# Minibinder mutations at the helical face of an acyl carrier protein

A serine at the head of a helix is the signature residue of acyl carrier proteins, in which it normally bears the phosphopantetheine arm. The target here is an acyl carrier protein from Pseudomonadota, and its partner is an 83-residue minibinder. All structures and binding outcomes below are computed, and none comes from an experiment.

Target sequence: MNSASDRYLQQLSALLKDFTQDWDSATDEPITRETRLFADLSFESIDIIQLIVAIQEEVVKRNVPFDSLLMKEGRYVDDLSVGQIADHLAAQAG

Starting binder sequence: SFYLTIRRVIALYVSIHYPDVRVEVFYEPGSDAWILLTFRGREYWFRVLASELRQGLNNRVVREVAKEFVRDLERFVDEVRAQ

Structure prediction before any mutation:
């Protein structure tokens, strides 16, 4: 139970709904901690980058680093869940 | 601003996916923005129109410009690699 992570999850959910509202893949399904960016929301590589910038500008309002989230053991991750992003923000920004 | 957002998206994308490509941005308010890509001694100029830059933060428009840039970047790199 991490209240900072839960607050970020709510902000990320709102941002992601706005972010994807005009996409062909848009859906009414709720965004949860388990929602995957590539698998569930049909993100492309550039969309991840745009999301990171939007988070830095609109959610945390500073340049929180994302390299440790994007890369594990010298390799780029295959996908990210919204919960992983929320937890990352809580750890980096409080 | 739209300009700062698209500049950051482009810079971050290139740094992650194409670290061997150099990116230089040329912009003055009121004018088109120009992005110079340099790879293995070859150059490519990408333009962002002043009309696009005047829009407020609109994620759909940022996405459209970013996708156009990625297509041009990938084509440029592929062409240089084929030479």
């Amino acid at each position: 139970m991490n209240s900072a992570s839960d607050r970020y999850l709510q902000q990320l959910s709102a941002l992601l709904k706005d972010f994807t509202q005009d996409w062909d893949s848009a859906t009414d399904e709720p965004i949860t901690r388990e929602t995957r960016l590539f698998a569930d929301l049909s993100f492309e590589s550039i969309d991840i980058i745009q999301l990171i910038v939007a988070i830095q500008e609109e959610v945390v309002k500073r340049n929180v680093p994302f390299d440790s989230l994007l890369m594990k053991e010298g390799r780029y991750v295959d996908d990210l869940s919204v919960g992983q992003i929320a937890d990352h923000l809580a750890a980096q920004a409080g | 601003s739209f300009y700062l957002t698209i500049r950051r998206v482009i810079a971050l994308y290139v740094s992650i996916h194409y670290p061997d490509v150099r990116v230089e941005v040329f912009y003055e308010p009121g004018s088109d923005a120009w992005i110079l890509l340099t790879f293995r001694g070859r150059e490519y100029w990408f333009r962002v129109l002043a009309s696009e830059l005047r829009q407020g933060l609109n994620n759909r428009v940022v996405r459209e410009v970013a996708k156009e840039f990625v297509r041009d970047l990938e084509r440029f790199v592929d062409e240089v690699r084929a030479q």

The target helix beginning at Ser45 exposes Ile46, Ile49, Ile52 and Val53, with acidic residues at both ends. The binder meets it with helices 1 and 3. Each design mutates the running best, initially the starting binder, and is compared with it. Mutations always refer to the binder.

## The ends of binder helices 1 and 3

Design 1, p.Val14Pro + p.His17Phe + p.Leu57Gly, is predicted to destabilize the complex. Binder position 17 trades a hydrogen bond to target Ser45 for packing against Ile49 and Tyr76, while binder Asn59 and Val62 lose contact with target Gln50. Positions 14 and 57 make no lasting target contact, but a proline within helix 1 or a flexible loop glycine could unsettle the fold.

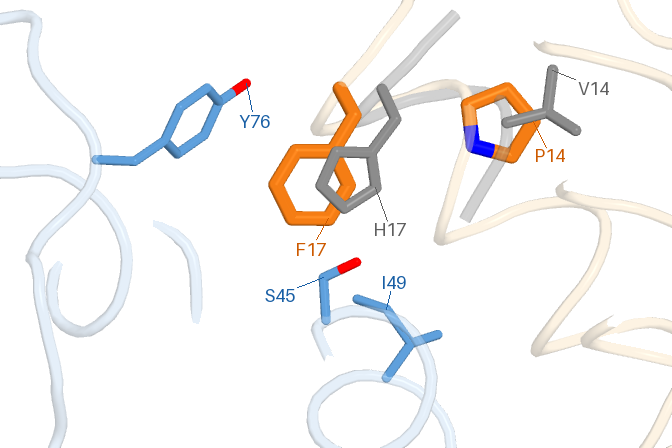
The p.His17Phe and p.Val14Pro sites with target Ser45, Ile49 and Tyr76, showing old side chains in gray, new ones in orange and target residues in blue. The close-ups each come from a single predicted structure, whose polar contacts are dashed; only those that persist from model to model count as bonds in the text.

Design 2, p.Asn59His, is predicted to stabilize the complex greatly and becomes the running best. Like asparagine, this helix 3 histidine hydrogen-bonds to target Asp18, packs against Phe19 and makes a backbone hydrogen bond with Gln50. It also reaches target Glu58, probably because its ring nitrogens can bridge the acidic side chains. Binder Leu57 now touches Glu58 too, although Ile16 loses its backbone bond with target Tyr76.

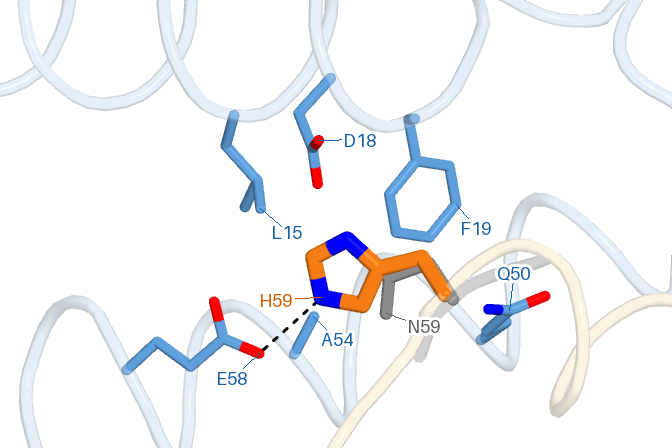
Mutation p.Asn59His among target Asp18, Phe19, Gln50 and Glu58.

With p.Ile16Val + p.Leu49Pro, design 3 is more likely to bind, by the model, and both mutations are carried forward. Binder Val16 keeps the packing on target Tyr76, restores the backbone bond and adds contact with Ile49. The smaller side chain may let helix 1 sit closer, though an indirect contribution from Pro49, in a binder loop, is possible.

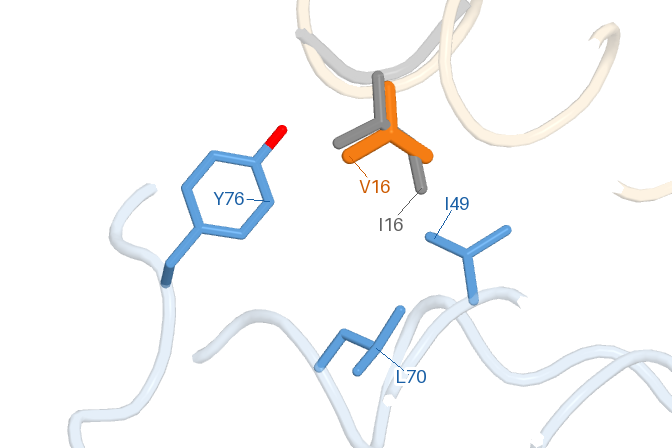
Mutation p.Ile16Val beside target Ile49, Leu70 and Tyr76.

## The central helix contact and its surroundings

Design 4 combines p.Arg8Lys + p.Leu12Met + p.Arg63Asn and is less likely to bind, by the model. Binder Lys8 keeps the salt bridge to target Glu57 but no longer packs against it, and Met12 preserves leucine's contacts. On helix 3, Asn63 replaces packing on target Trp23 and a salt bridge to Asp47 with hydrogen bonds to Asp47 and Gln50. The cost cannot be assigned to one mutation.

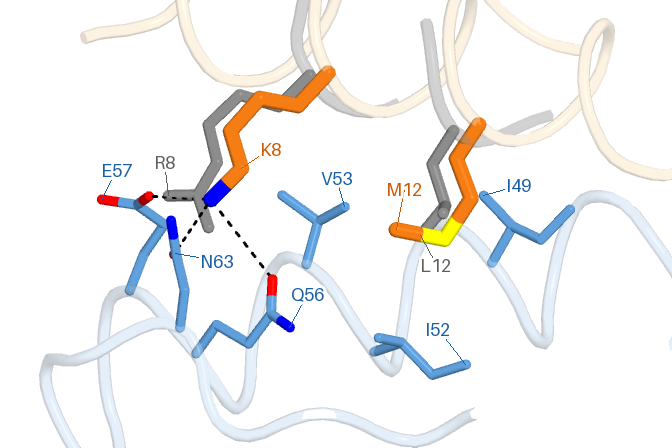
Mutations p.Arg8Lys and p.Leu12Met facing target Ile49, Ile52, Val53 and Glu57.

Design 5, p.Tyr27Arg, leaves predicted binding essentially unchanged and is not retained. Neither side chain at this binder loop position makes a lasting contact with the target.

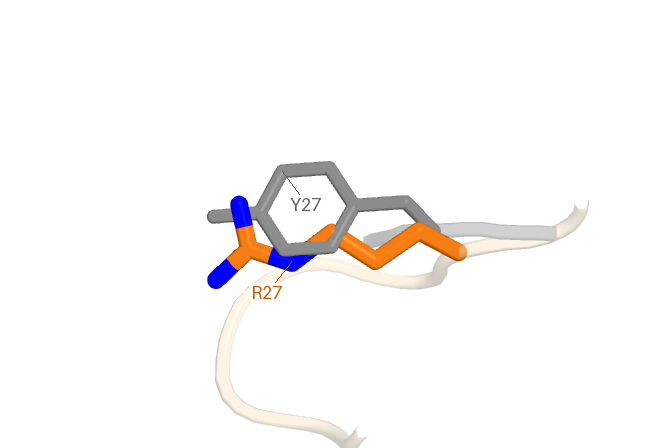
Mutation p.Tyr27Arg, with no target residue near enough to draw.

In design 6, p.Leu12Arg + p.Tyr13Met + p.Val62Gln is predicted to destabilize the complex severely. The model finds no reliable binding arrangement. In the running best, binder Leu12 and Tyr13 cover the target's isoleucines and Val62 rests on Gln50, so a charge forced into this largely nonpolar contact is one plausible cause.

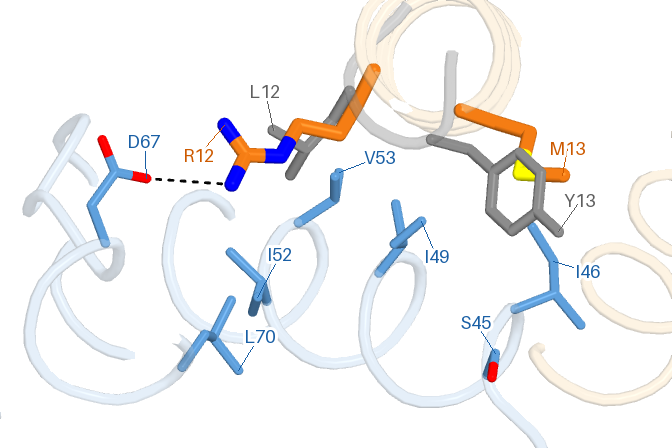
Mutations p.Leu12Arg and p.Tyr13Met near target Ser45, Ile46, Ile49 and Ile52.

Design 7, p.Arg8Glu + p.Leu12Ile + p.Tyr13Trp, is much less likely to bind, by the model. Binder Glu8 keeps only the packing on target Val53 and puts a negative charge near Glu57. Binder Ile12 loses target Ile52, and Trp13 loses Ile49. Charge repulsion and poorer packing may both contribute.

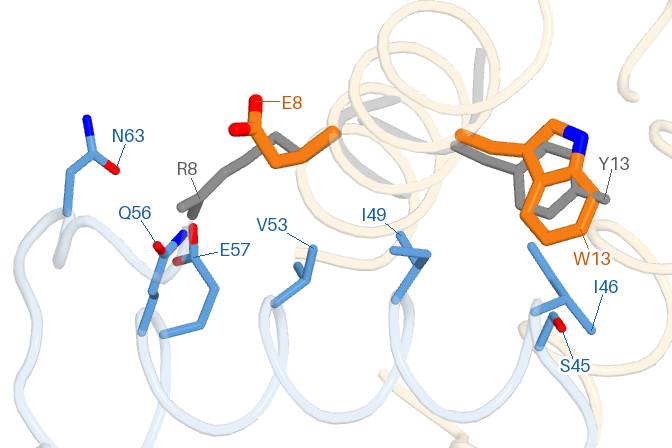
Mutations p.Arg8Glu and p.Tyr13Trp with target Ile46, Ile49, Val53 and Glu57.

The p.Leu4Glu mutation of design 8 has no appreciable predicted effect and is set aside. Both side chains only graze target Glu57, so this early position in helix 1 seems too peripheral for its charge to matter.

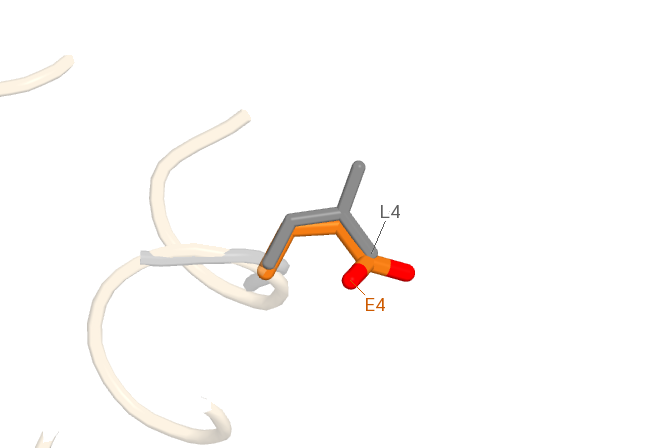
Mutation p.Leu4Glu, with no target residue within drawing range.

Design 9, p.Arg8Phe + p.Arg60Met, is predicted to destabilize the complex strongly. Binder Phe8 still lies against target Val53 but cannot replace arginine's salt bridge to Glu57 or its hydrogen bonds to Gln56 and Asn63. Binder Met60 touches target Asp22 without the former salt bridge. Both mutations remove a positive partner from an acidic surface.

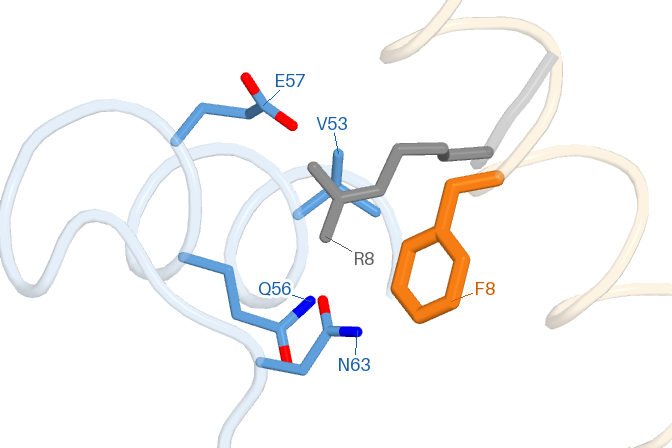
Mutation p.Arg8Phe with target Val53, Gln56, Glu57 and Asn63.

For design 10, p.Thr5Gly + p.Leu12Phe, the model makes binding far less likely. No dependable placement of the binder emerges. Glycine removes the threonine that hydrogen-bonds to target Glu57 and may weaken helix 1, while phenylalanine may fit poorly where leucine meets target Ile49 and Ile52.

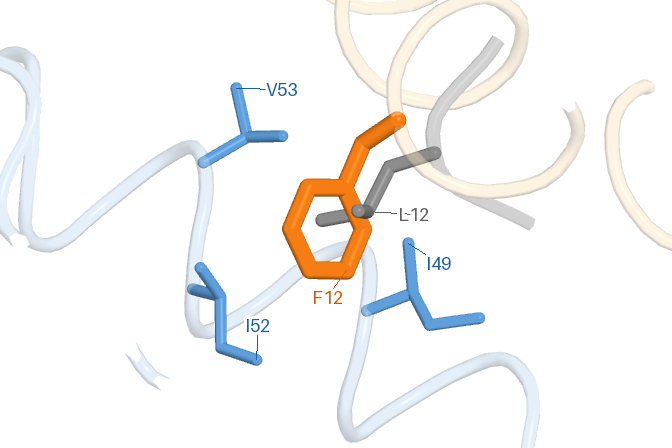
Mutation p.Leu12Phe opposite target Ile49, Ile52 and Val53.

## The surface around target Ser45 and Ile49

Design 11, p.Phe2Met + p.His17Phe + p.Glu24Arg, is predicted to stabilize the complex and becomes the running best. Binder His17 had been only brushing target Ser45, whereas Phe17 packs against both Ser45 and Ile49, plausibly extending the nonpolar contact. Met2 and the strand residue Arg24 have no persistent target partners, though indirect effects remain possible. Phe17 also appears in design 1, so the accompanying mutations or the changed background evidently matter.

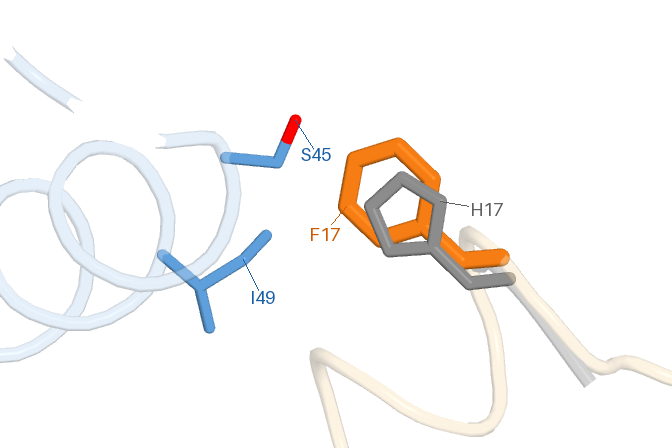
Mutation p.His17Phe next to target Ser45 and Ile49.

Design 12, p.Tyr13Asp + p.Arg63Glu, is far less likely to bind, by the model. Its position on the target cannot be predicted reliably. Aspartate replaces a ring that covers target Ser45, Ile46 and Ile49, and glutamate reverses the charge that pairs with target Asp47. Either could account for the result.

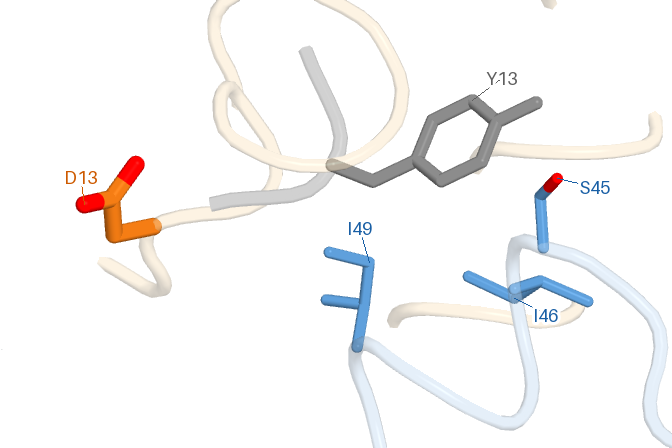
Mutation p.Tyr13Asp laid onto the earlier design's pose, with target Ser45, Ile46 and Ile49.

In design 13, p.Leu12Trp alone is predicted to destabilize the complex sharply. Tryptophan keeps target Ile49 and Ile52 and adds Val53, while binder Thr5 loses its packing on target Glu57. These contacts do not explain so large a loss, but the bulky ring may strain the fit between the helices.

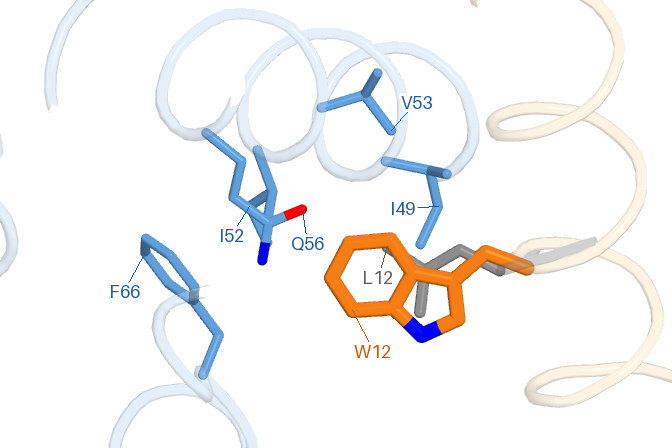
Mutation p.Leu12Trp against target Ile49, Ile52 and Val53.

## The acidic margins and the packing between them

Design 14, p.His59Thr, is less likely to bind, by the model. Threonine retains the backbone bond with target Gln50 but loses Asp18, Phe19 and Glu58. Reach appears to matter here, since threonine engages neither acid, asparagine reaches Asp18, and histidine spans both.

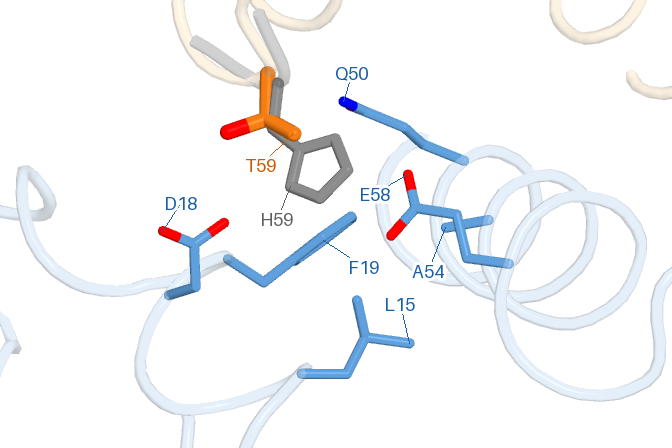
Mutation p.His59Thr with target Asp18, Phe19, Gln50 and Glu58.

Design 15, p.Arg8Glu + p.Val9Met + p.Leu57Ile, is predicted to destabilize the complex. The binder shifts: Glu8 and Ile57 make no stable target contact, and Met9 leaves target Val53 for Ile46 and Ile49 while keeping Gln50. Binder Thr5 and Leu12 lose target Glu57 and Ile52, respectively. New contacts from binder Met2 to target Leu15, Gln50 and Ala54 apparently do not compensate.

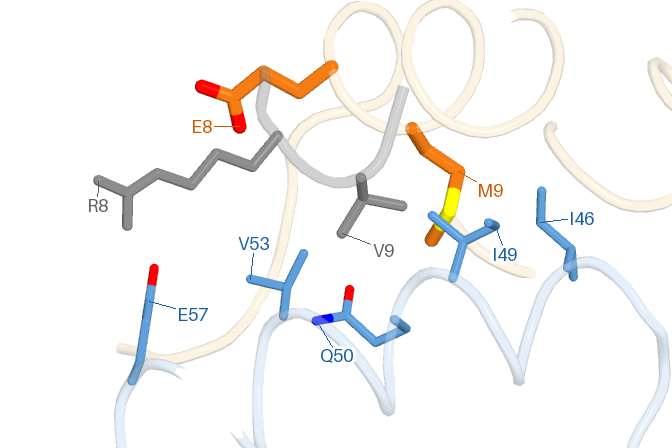
Mutations p.Val9Met and p.Arg8Glu with target Ile46, Ile49, Gln50, Val53 and Glu57.

With p.Arg8Phe + p.Lys67Arg, design 16 is much less likely to bind, by the model. Binder Phe8 again keeps target Val53 and forfeits Glu57. On helix 3, Arg67 keeps lysine's salt bridge to target Glu44 and adds one to Asp47, but no longer packs on Ile46.

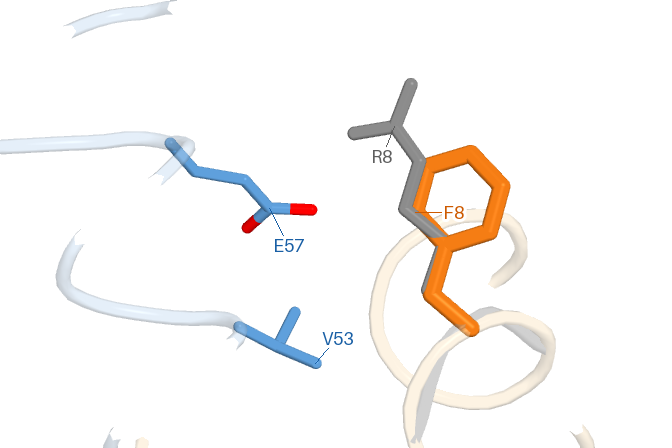
Mutation p.Arg8Phe beside target Val53 and Glu57.

Design 17, p.Leu4Glu + p.Pro49Leu + p.Lys67Arg, is about as likely to bind as the running best, by the model, and is not adopted. Binder Glu4 stays peripheral, Leu49 makes no lasting target contact, and Arg67 makes the same exchange as before. Barring offsetting effects, this points to Phe8 as the liability in design 16 and to Val16 as the useful change in design 3.

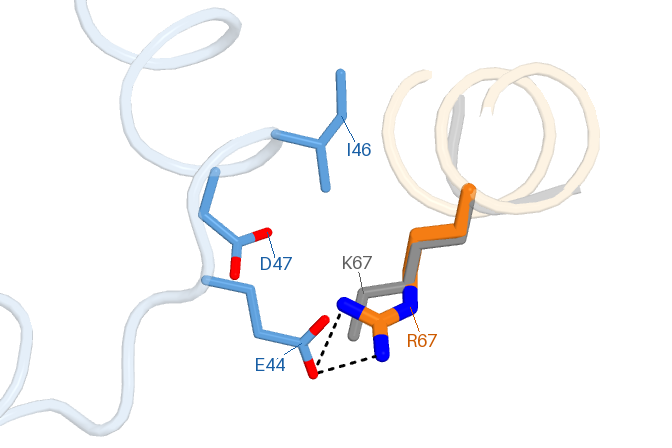
Mutation p.Lys67Arg near target Glu44, Ile46 and Asp47.

In design 18, p.Tyr13Trp + p.Val16Leu + p.Val62Ala is predicted to destabilize the complex. Binder Trp13 keeps tyrosine's partners, but Leu16 loses packing on target Ile49 and Tyr76, and Ala62 trades packing on Gln50 for a backbone bond. Binder Phe17 also leaves target Ser45. The valines may simply fit better, though no mutation is tested alone.

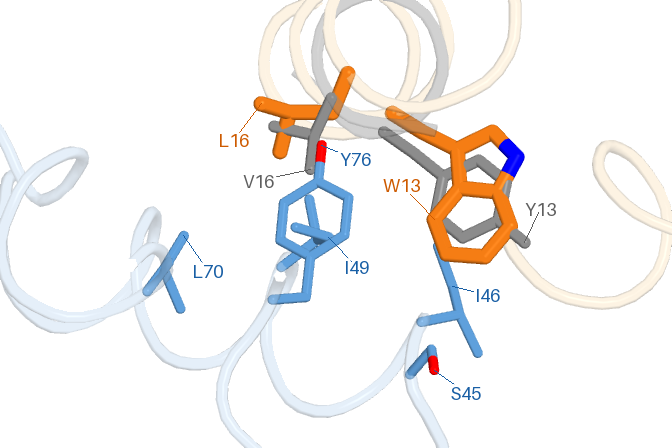
Mutations p.Tyr13Trp and p.Val16Leu with target Ser45, Ile46, Ile49 and Tyr76.

Design 19, p.Val9Thr + p.Val16Asp + p.Lys67Tyr, is less likely to bind, by the model. Binder Thr9 loses target Val53, and Asp16 keeps only the backbone bond with Tyr76. Binder Tyr67 gains a hydrogen bond to target Asp47 but gives up the Glu44 salt bridge. Lost nonpolar packing and lost charge pairing probably share the cost.

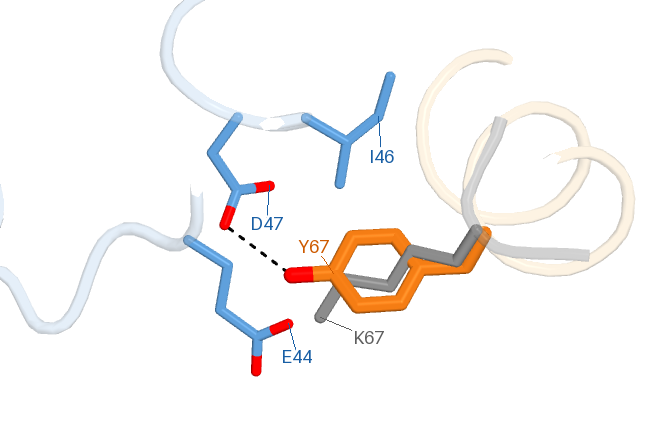
Mutation p.Lys67Tyr with target Glu44, Ile46 and Asp47.

## The whole interface

The overall best is design 11, carrying p.Phe2Met + p.Ile16Val + p.His17Phe + p.Glu24Arg + p.Leu49Pro + p.Asn59His. By the model, it is far more likely to bind than the starting binder, and its interface is predicted with confidence.

Final binder sequence: SMYLTIRRVIALYVSVFYPDVRVRVFYEPGSDAWILLTFRGREYWFRVPASELRQGLNHRVVREVAKEFVRDLERFVDEVRAQ

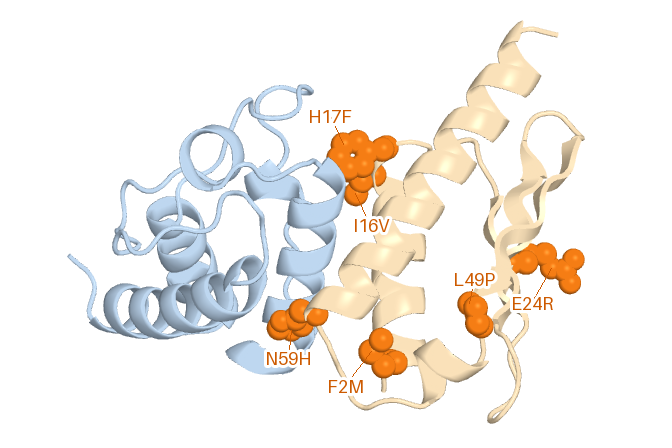
The whole final complex, with the target pale blue, the binder pale orange and side chains that differ from the start as orange spheres.

The predictions favor a closely fitted nonpolar center. Binder Val9, Leu12, Tyr13, Val16 and Phe17 cover the target's Ser45-to-Val53 helix face and Tyr76, while Val62 rests on target Gln50 and Ala66 and Val70 on Ile46. Leucine is preferred at position 12, where tryptophan alone is very costly. Valine at 16 and phenylalanine at 17 are supported only in combination with other mutations.

At the margins, the predictions favor partners for the target's acids. Binder His59, bridging target Asp18 and Glu58 beside Phe19, is the clearest single gain. Binder Arg8 and Thr5 engage target Glu57, Arg63 meets Asp47 and Trp23, and lysine or arginine at 67 pairs with Glu44. The predictions argue against extra bulk at binder position 12, charges in the nonpolar center, a short side chain at 59, and neutral or acidic replacements for the arginines at 8 and 63.